The target is DOPA-dioxygenase from Saccharomycetales, the budding yeasts. The site considered here is made up of strands, loops and helical segments, and mixes charged side chains with hydrophobic ones. The binder is a nanobody, with three binding loops called CDR1, CDR2 and CDR3.

Target sequence: MSTQEDSFYGGIISYDIHTYWNNNVKEERDFALALREKVLKEYAEDIESGKIRAHKPWDKPIGPHPISMWELDFKSPEIFVKLVPFFQINHGSLSVLIHPRTDKGDLKDHTTHALWLGHKQRLATGFLKD

Starting nanobody: QVQLQESGGGLVQPGGSLRLSCAASGDVSSIEFMGWYRQSPGKQRELVATIGNGGGTNHVYSVKGRFTISRENAKNAWYLQMNSLKPEDTGVYYCHAVLRTRDESWGQGTQVTVSS

The predicted pose of the binder on its target:
């Protein structure tokens, strides 16, 4: 089996990107959902091929996520170098969490391994464990 | 695929207690979050409580201090202990699971009726 299919180094299996908004603030909700639609359009081929999995928006808290969010995940560095700059430039005023999935545990992945764009959200970490 | 089956509902007087049970079968290792929802007459289905794999729980304001969600890993079962029941707690209670795939699974519901 070839590792030339662009897998991450260092024990990272994949990355999740979560975009957060306050669902009671129309501007934030509209921006977050428009950003999701832009990703679906700009990266349609990567989504169709399964290189990016974009998930449904949650308009209420779910799991460790304290407010509304939508998320995507991917397994290749090729996608990382596309999406991370895209979100850096386009996230506006919204918080965005970028975190790996590793074998070190979900708590570490969402906390000590996390990258935040914008304001850091207070995750409900009691839902997570290593 | 995960299947959920609720039990433990019934008729109870105000101030009474019930314990709801949710048995999960199928690919239960894929469950990331479990919750209980309820649907009162004339209202939409609403969240009551959730529990994660880390053991953390969340209960909505109207049931805090009265209801407790818990899990029993050995039986693949989740529970909602309901104390100090009020007529406004009347409704159909549904067990809910969110899977690693982000798919959802729902039980068929169990009726709780609180009346004097």
């Amino acid at each position: 089996m070839s590792t030339q299919e662009d897998s991450f180094y260092g024990g990272i299996i994949s990355y999740d990107i979560h975009t957060y908004w306050n669902n009671n603030v129309k501007e934030e909700r509209d921006f977050a959902l428009a950003l999701r639609e832009k990703v679906l359009k700009e990266y349609a081929e990567d989504i169709e091929s399964g290189k990016i999995r974009a998930h449904k928006p949650w308009d209420k808290p779910i799991g460790p996520h304290p407010i509304s969010m939508w998320e995507l995940d991917f397994k290749s560095p090729e996608i990382f170098v596309k999406l991370v700059p895209f979100f850096q430039i386009n996230h506006g005023s919204l918080s965005v969490l970028i975190h790996p999935r590793t074998d070190k545990g979900d708590l570490k992945d969402h906390t000590t391994h996390a990258l935040w764009l914008g304001h850091k959200q207070r995750l409900a970490t009691g839902f997570l464990k290593d | 695929q995960v299947q959920l089956q609720e039990s433990g509902g019934g008729l109870v007087q105000p101030g009474g207690s019930l314990r709801l049970s949710c048995a999960a079968s199928g690919d239960v290792s894929s469950i990331e979050f479990m919750g209980w929802y309820r649907q009162s007459p004339g209202k939409q289905r609403e969240l009551v409580a959730t529990i994660g794999n880390g053991g953390g729980t969340n209960h909505v304001y109207s049931v805090k201090g009265r209801f407790t969600i818990s899990r029993e890993n050995a039986k693949n079962a989740w529970y909602l202990q309901m104390n100090s029941l009020k007529p406004e707690d009347t409704g159909v209670y549904y067990c809910h699971a969110v899977l690693r795939t982000r798919d959802e699974s729902w039980g068929q519901g169990t009726q709780v009726t609180v009346s004097s």

All the complexes are computer models, so every structure and binding outcome is predicted rather than measured.

At the start, the binder's CDR1 lies against the target's Ile62 to Pro64 loop, CDR2 runs alongside target Gly126 and Phe127, and CDR3 reaches target His55, Lys56, Trp58 and Glu71. Each mutant is made from the running best, initially this design, and compared with it. Replacements always refer to the binder.

## Mutant 1: Phe33Ile

Q: Binder Phe33, in CDR1, rests against target Ile62, Gly63, Pro64 and Phe127. Is Phe33Ile a gain or a loss for binding, in your view?

A: Seemingly a large gain, as modelled, and it becomes the running best. Isoleucine keeps the contacts with target Ile62 and Gly63 and gives up the others. A smaller hydrophobic group may let the binder settle more comfortably, but the contacts alone do not explain the gain.

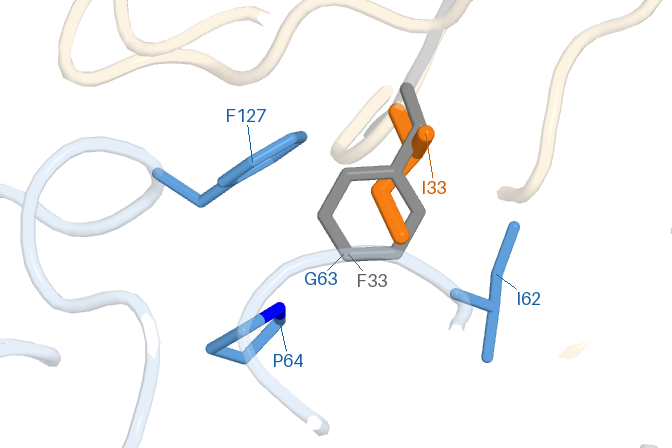
Phe33Ile beside target Ile62, Gly63, Pro64 and Phe127, with the old side chain gray, the new one orange and the target's residues blue. The close-ups each come from a single predicted structure, whose polar contacts are dashed; the text goes by what most predictions agree on, which may be fewer bonds.

## Mutant 2: Arg102Tyr

Q: Binder Arg102, in CDR3, forms salt bridges with target Asp16 and Glu71, leans on target His55 and sits near the like charge of target Arg101. Should Arg102Tyr be considered a gain-of-binding replacement?

A: No, it is predicted to lose a great deal and is dropped. No reliable pose emerges. Neutral tyrosine cannot form the salt bridges, on which this design probably depends.

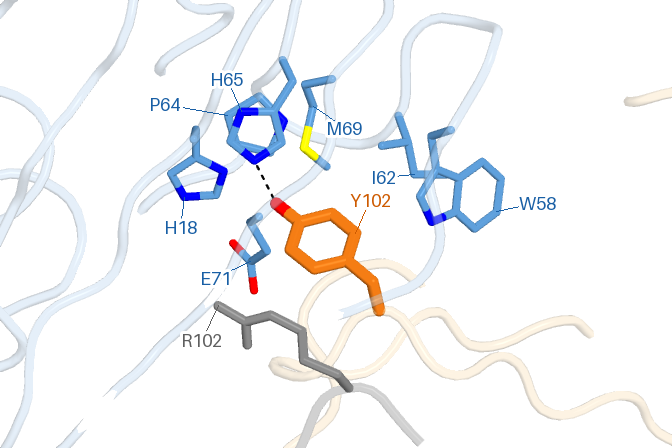
Arg102Tyr with target residues including Trp58, His65, Met69 and Glu71.

## Mutant 3: Glu32Lys

Q: Binder Glu32, in CDR1, pairs with target Arg101 but also lies near the negative target Asp106. Is Glu32Lys worth pursuing?

A: Not for binding, which is predicted to stay about the same, so the running best stands. The lysine finds no lasting partner on the target. Losing an attraction and a repulsion together may roughly cancel out.

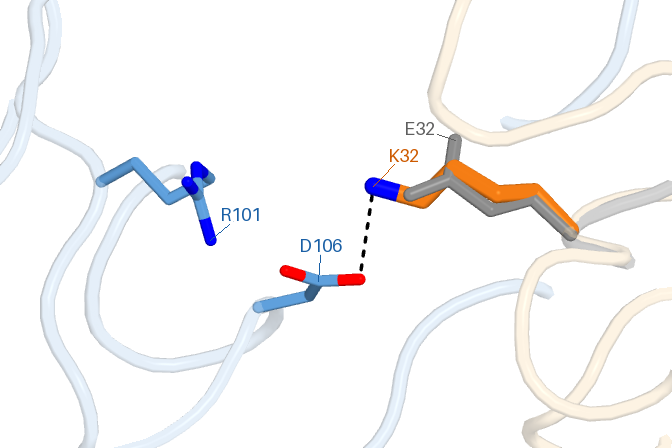
Glu32Lys with target Arg101 and Asp106.

## Mutant 4: Gly56Asn

Q: Binder Gly56, in CDR2, shares a backbone hydrogen bond with target Gly126. Could Gly56Asn weaken the interaction?

A: Yes, it is predicted to weaken it severely, and glycine stays. The mutant cannot be placed with confidence. Glycine allows close approach and unusual backbone angles, either of which this hydrogen bond may need.

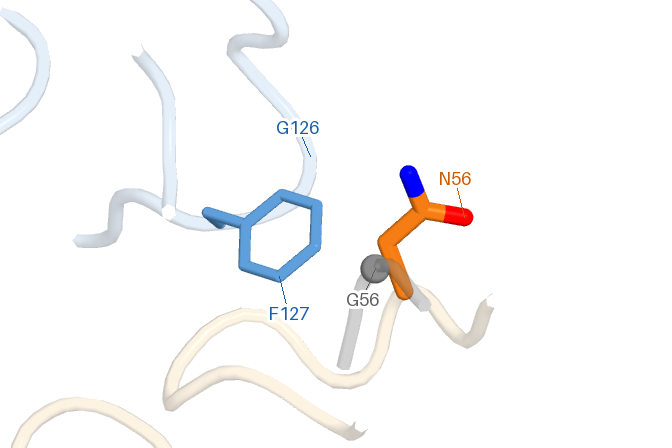
Gly56Asn with target Gly126 and Phe127.

## Mutant 5: Glu32Gly+Asn53Ile+Thr57Asn

Q: Binder Glu32 pairs with target Arg101. In CDR2, Asn53 makes a backbone hydrogen bond with target Phe127 and contacts target Lys129, while binder Thr57 grazes that same phenylalanine. Would you expect Glu32Gly+Asn53Ile+Thr57Asn to help the binder engage?

A: No, it is predicted to hinder engagement greatly and is set aside. There is no dependable pose. A disturbed CDR2 backbone is one possibility, but no single replacement can be blamed.

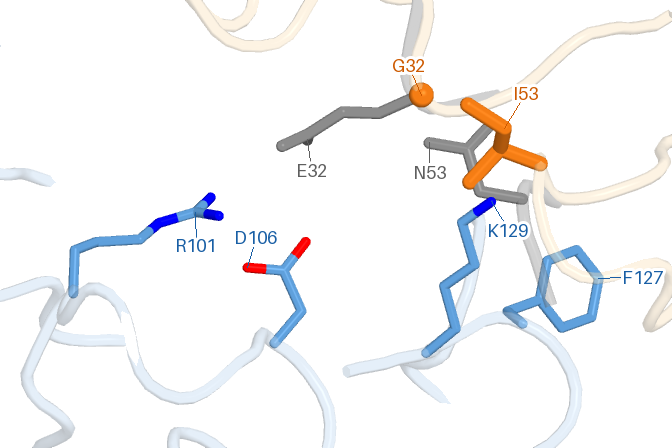
Asn53Ile and Glu32Gly laid onto the earlier pose, with target Arg101, Asp106, Phe127 and Lys129.

## Mutant 6: Gly52Phe

Q: Binder Gly52, in CDR2, only brushes target Phe127. Would you call Gly52Phe a gain or a loss for binding?

A: A large predicted loss, so it is not kept. The model settles on no clear arrangement. Light contact need not mean spare room, and a phenyl ring here may crowd the target or the binder's own loops.

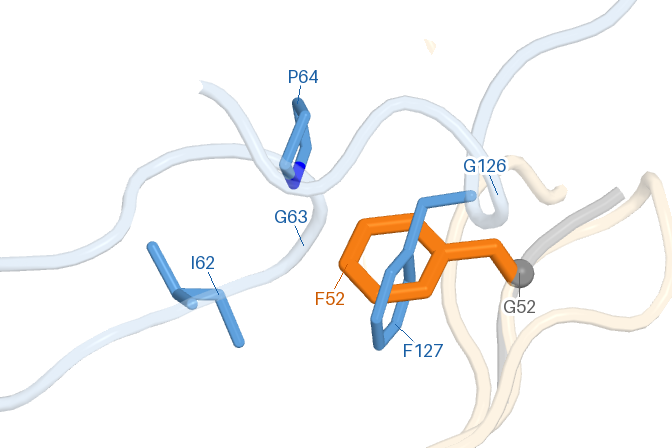
Gly52Phe laid onto the earlier pose, with target Ile62, Pro64 and Phe127.

## Mutant 7: Glu104Tyr

Q: Binder Glu104, in CDR3, forms a salt bridge with target Lys56 and lies against target Trp58. Does Glu104Tyr count as a gain-of-binding replacement?

A: No, computed binding falls sharply, and glutamate stays. The pose is uncertain. Whatever an aromatic ring might offer the target's tryptophan, it apparently cannot make up for the lost charge pair.

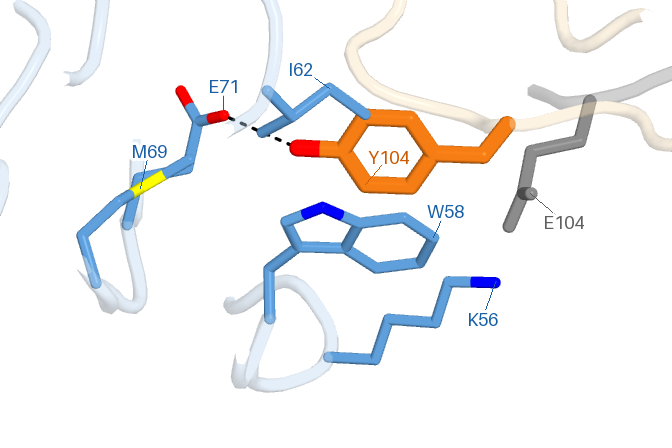
Glu104Tyr with target Lys56, Trp58, Ile62, Met69 and Glu71.

## Mutant 8: Gly54Leu+Gly56Phe+Thr101Asn

Q: Binder Gly54 and Gly56 make backbone hydrogen bonds with target Phe127 and Gly126, respectively, and the backbone of Thr101 in CDR3 bonds to target Arg53. Is Gly54Leu+Gly56Phe+Thr101Asn worth pursuing?

A: No, it is predicted to bind far worse. No trustworthy pose is found. Losing binder Gly56 could be enough, given mutant 4, though the three effects cannot be separated.

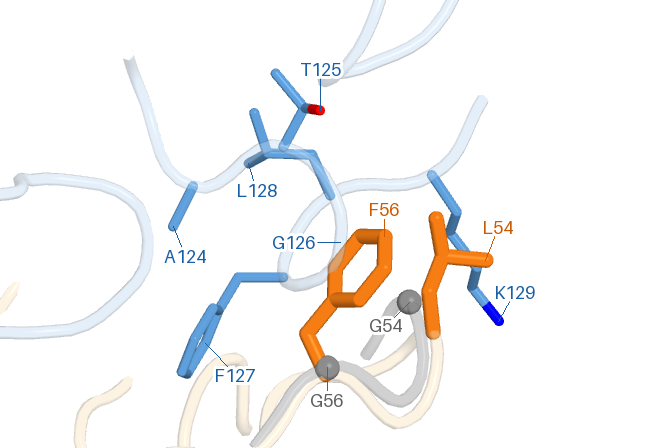
Gly54Leu and Gly56Phe laid onto the earlier pose, with target Ala124 through Lys129.

## Mutant 9: Glu104Arg

Q: Binder Glu104 still pairs with target Lys56 and touches target Trp58. Could Glu104Arg weaken the interaction?

A: Yes, the modelled interaction is much weaker, and the mutant is discarded. Its placement is unresolved, but arginine would presumably repel target Lys56. Together with the tyrosine result, this suggests that the current pose needs a negative charge here.

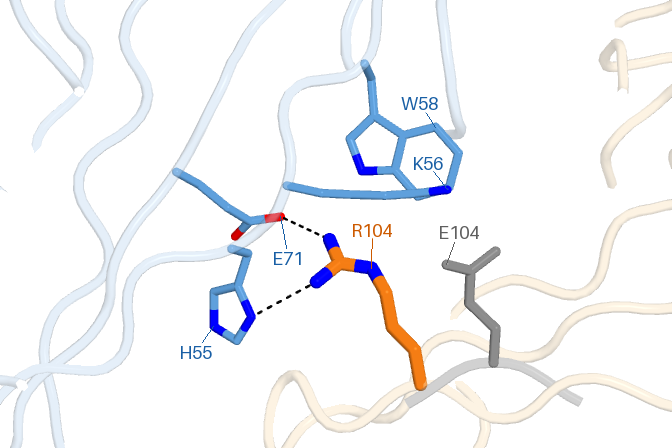
Glu104Arg with target His55, Lys56, Trp58 and Glu71.

## Mutant 10: Asn53Asp+Gly54Trp+Gly56Ile

Q: Binder Asn53 and Gly54 bond to the backbone of target Phe127, and binder Gly56 to that of target Gly126. The asparagine also meets target Lys129. Would you expect Asn53Asp+Gly54Trp+Gly56Ile to help engagement?

A: No, predicted engagement is far poorer, and the running best holds. No convincing pose appears. Aspartate could in principle attract the target's lysine, but this mutant again removes binder Gly56 and may upset the backbone pairing.

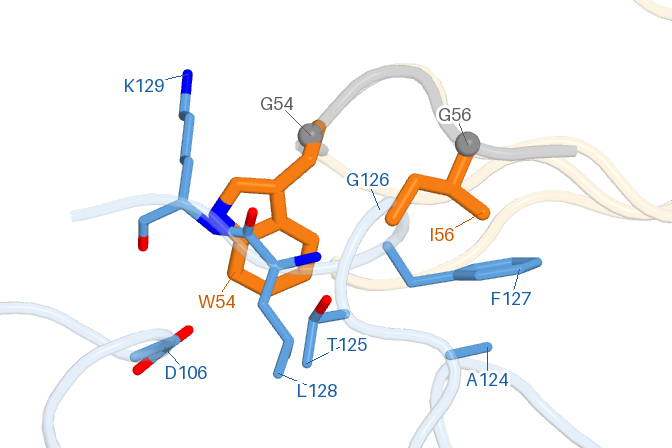
Gly54Trp and Gly56Ile laid onto the earlier pose, with target Asp106 and Ala124 through Lys129.

## Mutant 11: Gly52Tyr+Asn58Tyr+Arg100Lys

Q: In CDR2, Gly52 skims target Phe127 and Asn58 rests on it. Arg100, in CDR3, forms a salt bridge with target Asp106, close to the positive target Arg101. Is Gly52Tyr+Asn58Tyr+Arg100Lys a gain or a loss?

A: Seemingly a heavy loss in computed binding, so none of it is kept. The new contacts cannot be read reliably. A ring at binder position 52 echoes mutant 6, although the other replacements may contribute.

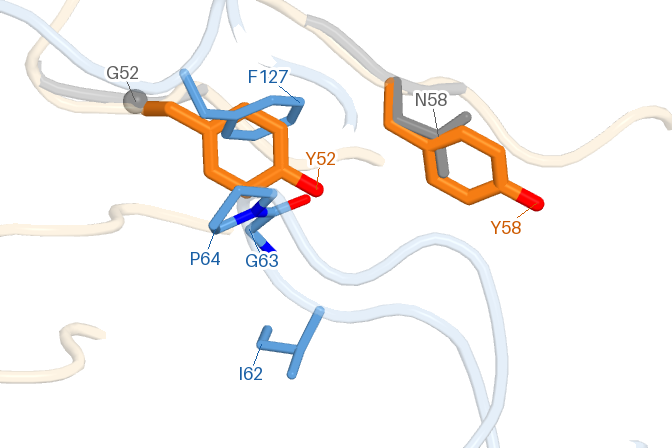
Gly52Tyr and Asn58Tyr laid onto the earlier pose, with target Ile62, Gly63, Pro64 and Phe127.

## Mutant 12: His96Asp

Q: Binder His96, at the base of CDR3, makes glancing contact with target Trp58. Should His96Asp be considered a gain-of-binding replacement?

A: No, predicted binding drops steeply, and histidine stays. The binder has no well-defined pose. So light a contact hardly explains the loss, though the histidine may help to shape CDR3.

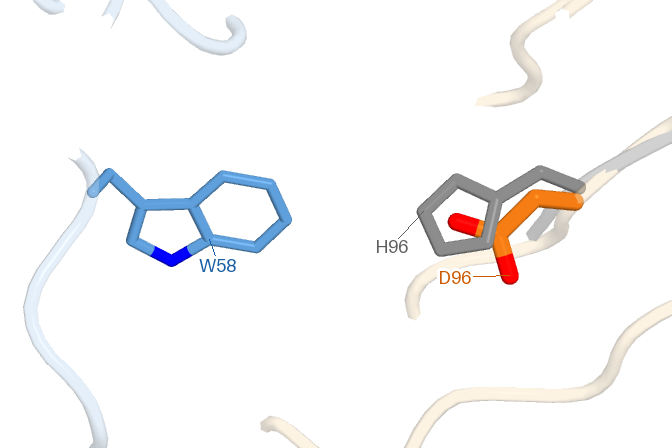
His96Asp laid onto the earlier pose, with target Trp58.

## Mutant 13: Ile51Gln+Gly56Asn+Arg102Ser

Q: In CDR2, Ile51 just reaches target Phe127 and Gly56 bonds to target Gly126, while binder Arg102 pairs with target Asp16 and Glu71. Is Ile51Gln+Gly56Asn+Arg102Ser worth pursuing?

A: No, it is expected to bind much worse. The model gives no firm pose. Gly56Asn is already harmful alone, and removing the arginine's salt bridges may add to the damage.

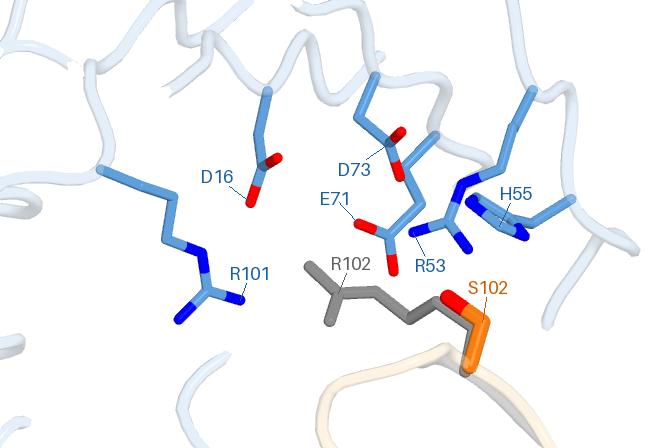
Arg102Ser laid onto the earlier pose, with target Asp16, His55, Glu71 and Arg101.

## Mutant 14: Gly54His

Q: Binder Gly54, in CDR2, shares a backbone hydrogen bond with target Phe127. Could Gly54His weaken the interaction?

A: Unlikely; it is predicted to strengthen it, and this becomes the running best. The histidine only grazes target Lys129, but the pose shifts. Binder Ile33 trades target Ile62 for Phe127, and binder Tyr37 now contacts target Lys60 and hydrogen-bonds to the backbone of target Pro61. Binder Glu32 leaves target Arg101 and Asp106. The gain probably comes from this repositioning more than from the histidine's own contact.

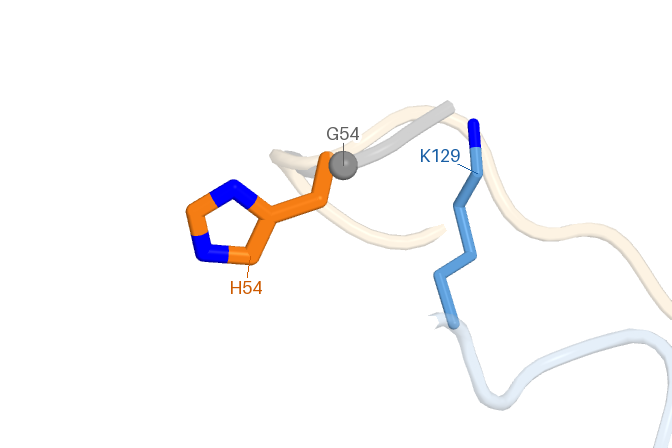
Gly54His with target Lys129, the old binder laid onto the new pose.

## Mutant 15: Ile33Phe+Thr50Ile+Arg102Tyr

Q: Ile33 in CDR1 and Thr50 in CDR2 both touch target Phe127. Binder Arg102 now pairs with target Glu71 and makes hydrogen bonds with target His55 and Lys56. Would you expect Ile33Phe+Thr50Ile+Arg102Tyr to help engagement?

A: Yes, it is predicted to help, and all three replacements join the running best. The pose shifts again. The restored Phe33 covers target Ile62, Gly63, Pro64 and Phe127, while binder Ile50 and Val98 add hydrophobic contact with target Ile62. The new tyrosine lies against target Lys56, Trp58, Met69 and Glu71, hydrogen-bonding to the last. Binder Tyr37 loses its recent contacts, and binder Thr57 loses a backbone bond to target Gly126.

Binder Arg100 gains a salt bridge with target Asp16 and also pairs with target Glu71 and Asp73. It may be taking over the charge role of Arg102, which would explain why tyrosine is accepted here but not in mutant 2. No one replacement can claim the gain.

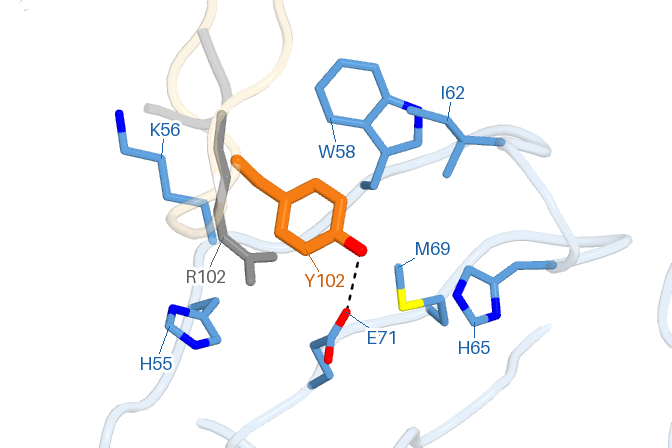
Arg102Tyr with target residues including Lys56, Trp58, Met69 and Glu71.

## Mutant 16: Phe33Tyr+Gly52Ala+Asp103Met

Q: Binder Phe33 covers target Ile62 to Pro64 and Phe127, binder Gly52 brushes that same Phe127, and Asp103 in CDR3 forms a salt bridge with target Lys56. Is Phe33Tyr+Gly52Ala+Asp103Met a gain or a loss, in your view?

A: The prediction is a large loss, so it is left behind. No secure pose results. An added hydroxyl and methyl may crowd the hydrophobic patch, and methionine gives up a charge pair, but their shares are unknown.

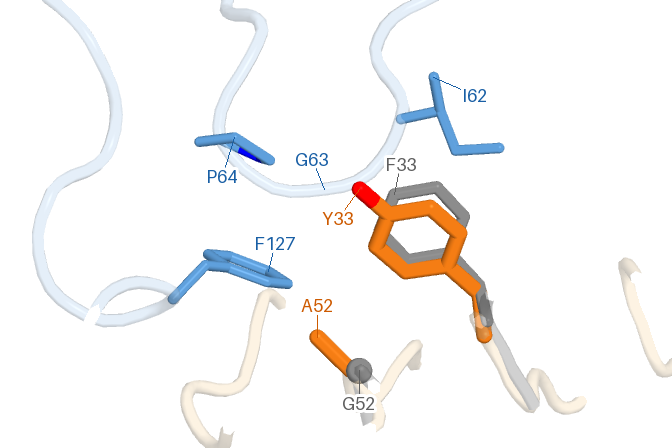
Phe33Tyr and Gly52Ala with target Ile62, Gly63, Pro64 and Phe127.

## Mutant 17: Arg100Lys

Q: Binder Arg100 bridges target Asp16, Glu71 and Asp73 and leans on target His55, near the target's positive Arg53 and Arg101. Should Arg100Lys be considered a gain-of-binding replacement?

A: No, modelled binding is far worse, and arginine stays. The pose becomes unreliable even though the charge is preserved. Arginine's broad, flat guanidinium group can engage several carboxylates at once, which lysine's single amino group probably cannot match.

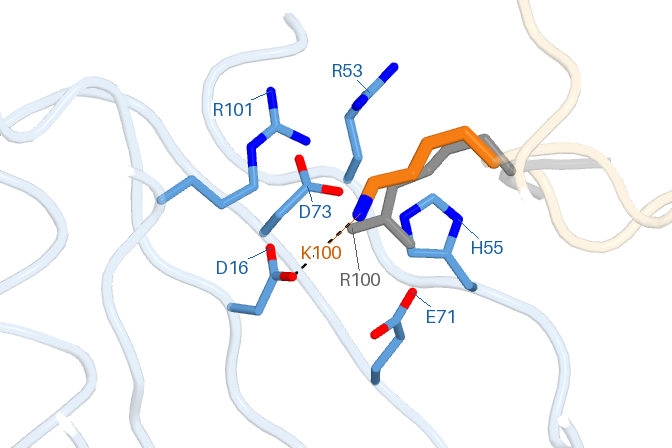
Arg100Lys with target Asp16, Arg53, His55, Glu71, Asp73 and Arg101.

## Mutant 18: His96Tyr

Q: Binder His96 now sits against target Trp58. Is His96Tyr worth pursuing for binding?

A: No, it is predicted to bind far worse and is not kept. The tyrosine holds no consistent contact with the target. Since aspartate also does poorly, histidine's particular size and hydrogen bonding may matter here.

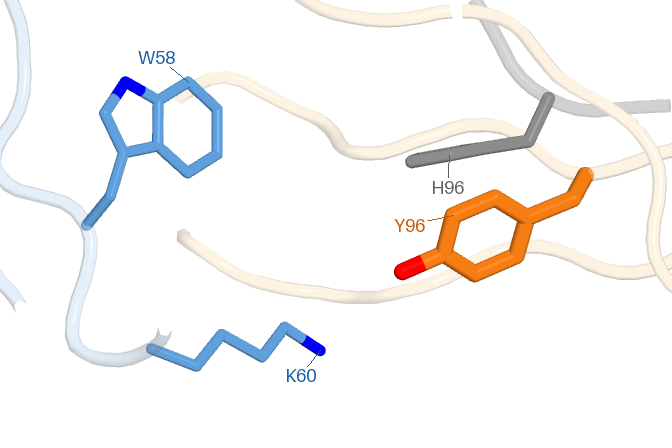
His96Tyr with target Trp58 and Lys60.

## What the predictions favor

The overall best is mutant 15, predicted to bind far better than the starting nanobody. It differs from the start by Thr50Ile+Gly54His+Arg102Tyr, since position 33 returns to phenylalanine.

Final nanobody: QVQLQESGGGLVQPGGSLRLSCAASGDVSSIEFMGWYRQSPGKQRELVAIIGNHGGTNHVYSVKGRFTISRENAKNAWYLQMNSLKPEDTGVYYCHAVLRTYDESWGQGTQVTVSS

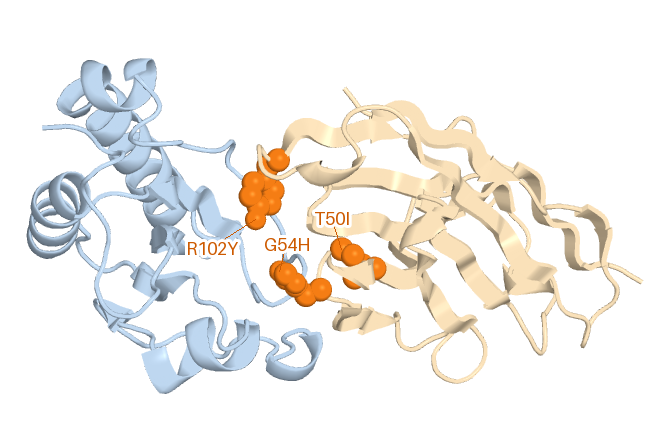
The whole final complex, with the target pale blue, the binder pale orange and the side chains that differ from the start as orange spheres.

The predictions favor a hydrophobic group of binder residues, Phe33, Ile50 and Val98, around target Ile62, along with binder His54, which ends up against target Asp106. In CDR3, they favor arginine at 100 facing the target's acidic Asp16, Glu71 and Asp73 and, with that in place, tyrosine at 102 against target Trp58, Met69 and Glu71. Binder His96 and Glu104 also contact that tryptophan, and binder Asp103 supplies a negative charge for target Lys56.

They disfavor lysine at binder position 100 and aspartate or tyrosine at 96. In the earlier pose, they also disfavor a ring at 52, replacing Gly56 and removing the acid at 104. Such preferences can depend on the rest of the design, as positions 33 and 102 show, but a binder that leaves the target's acidic cluster without an arginine is best avoided.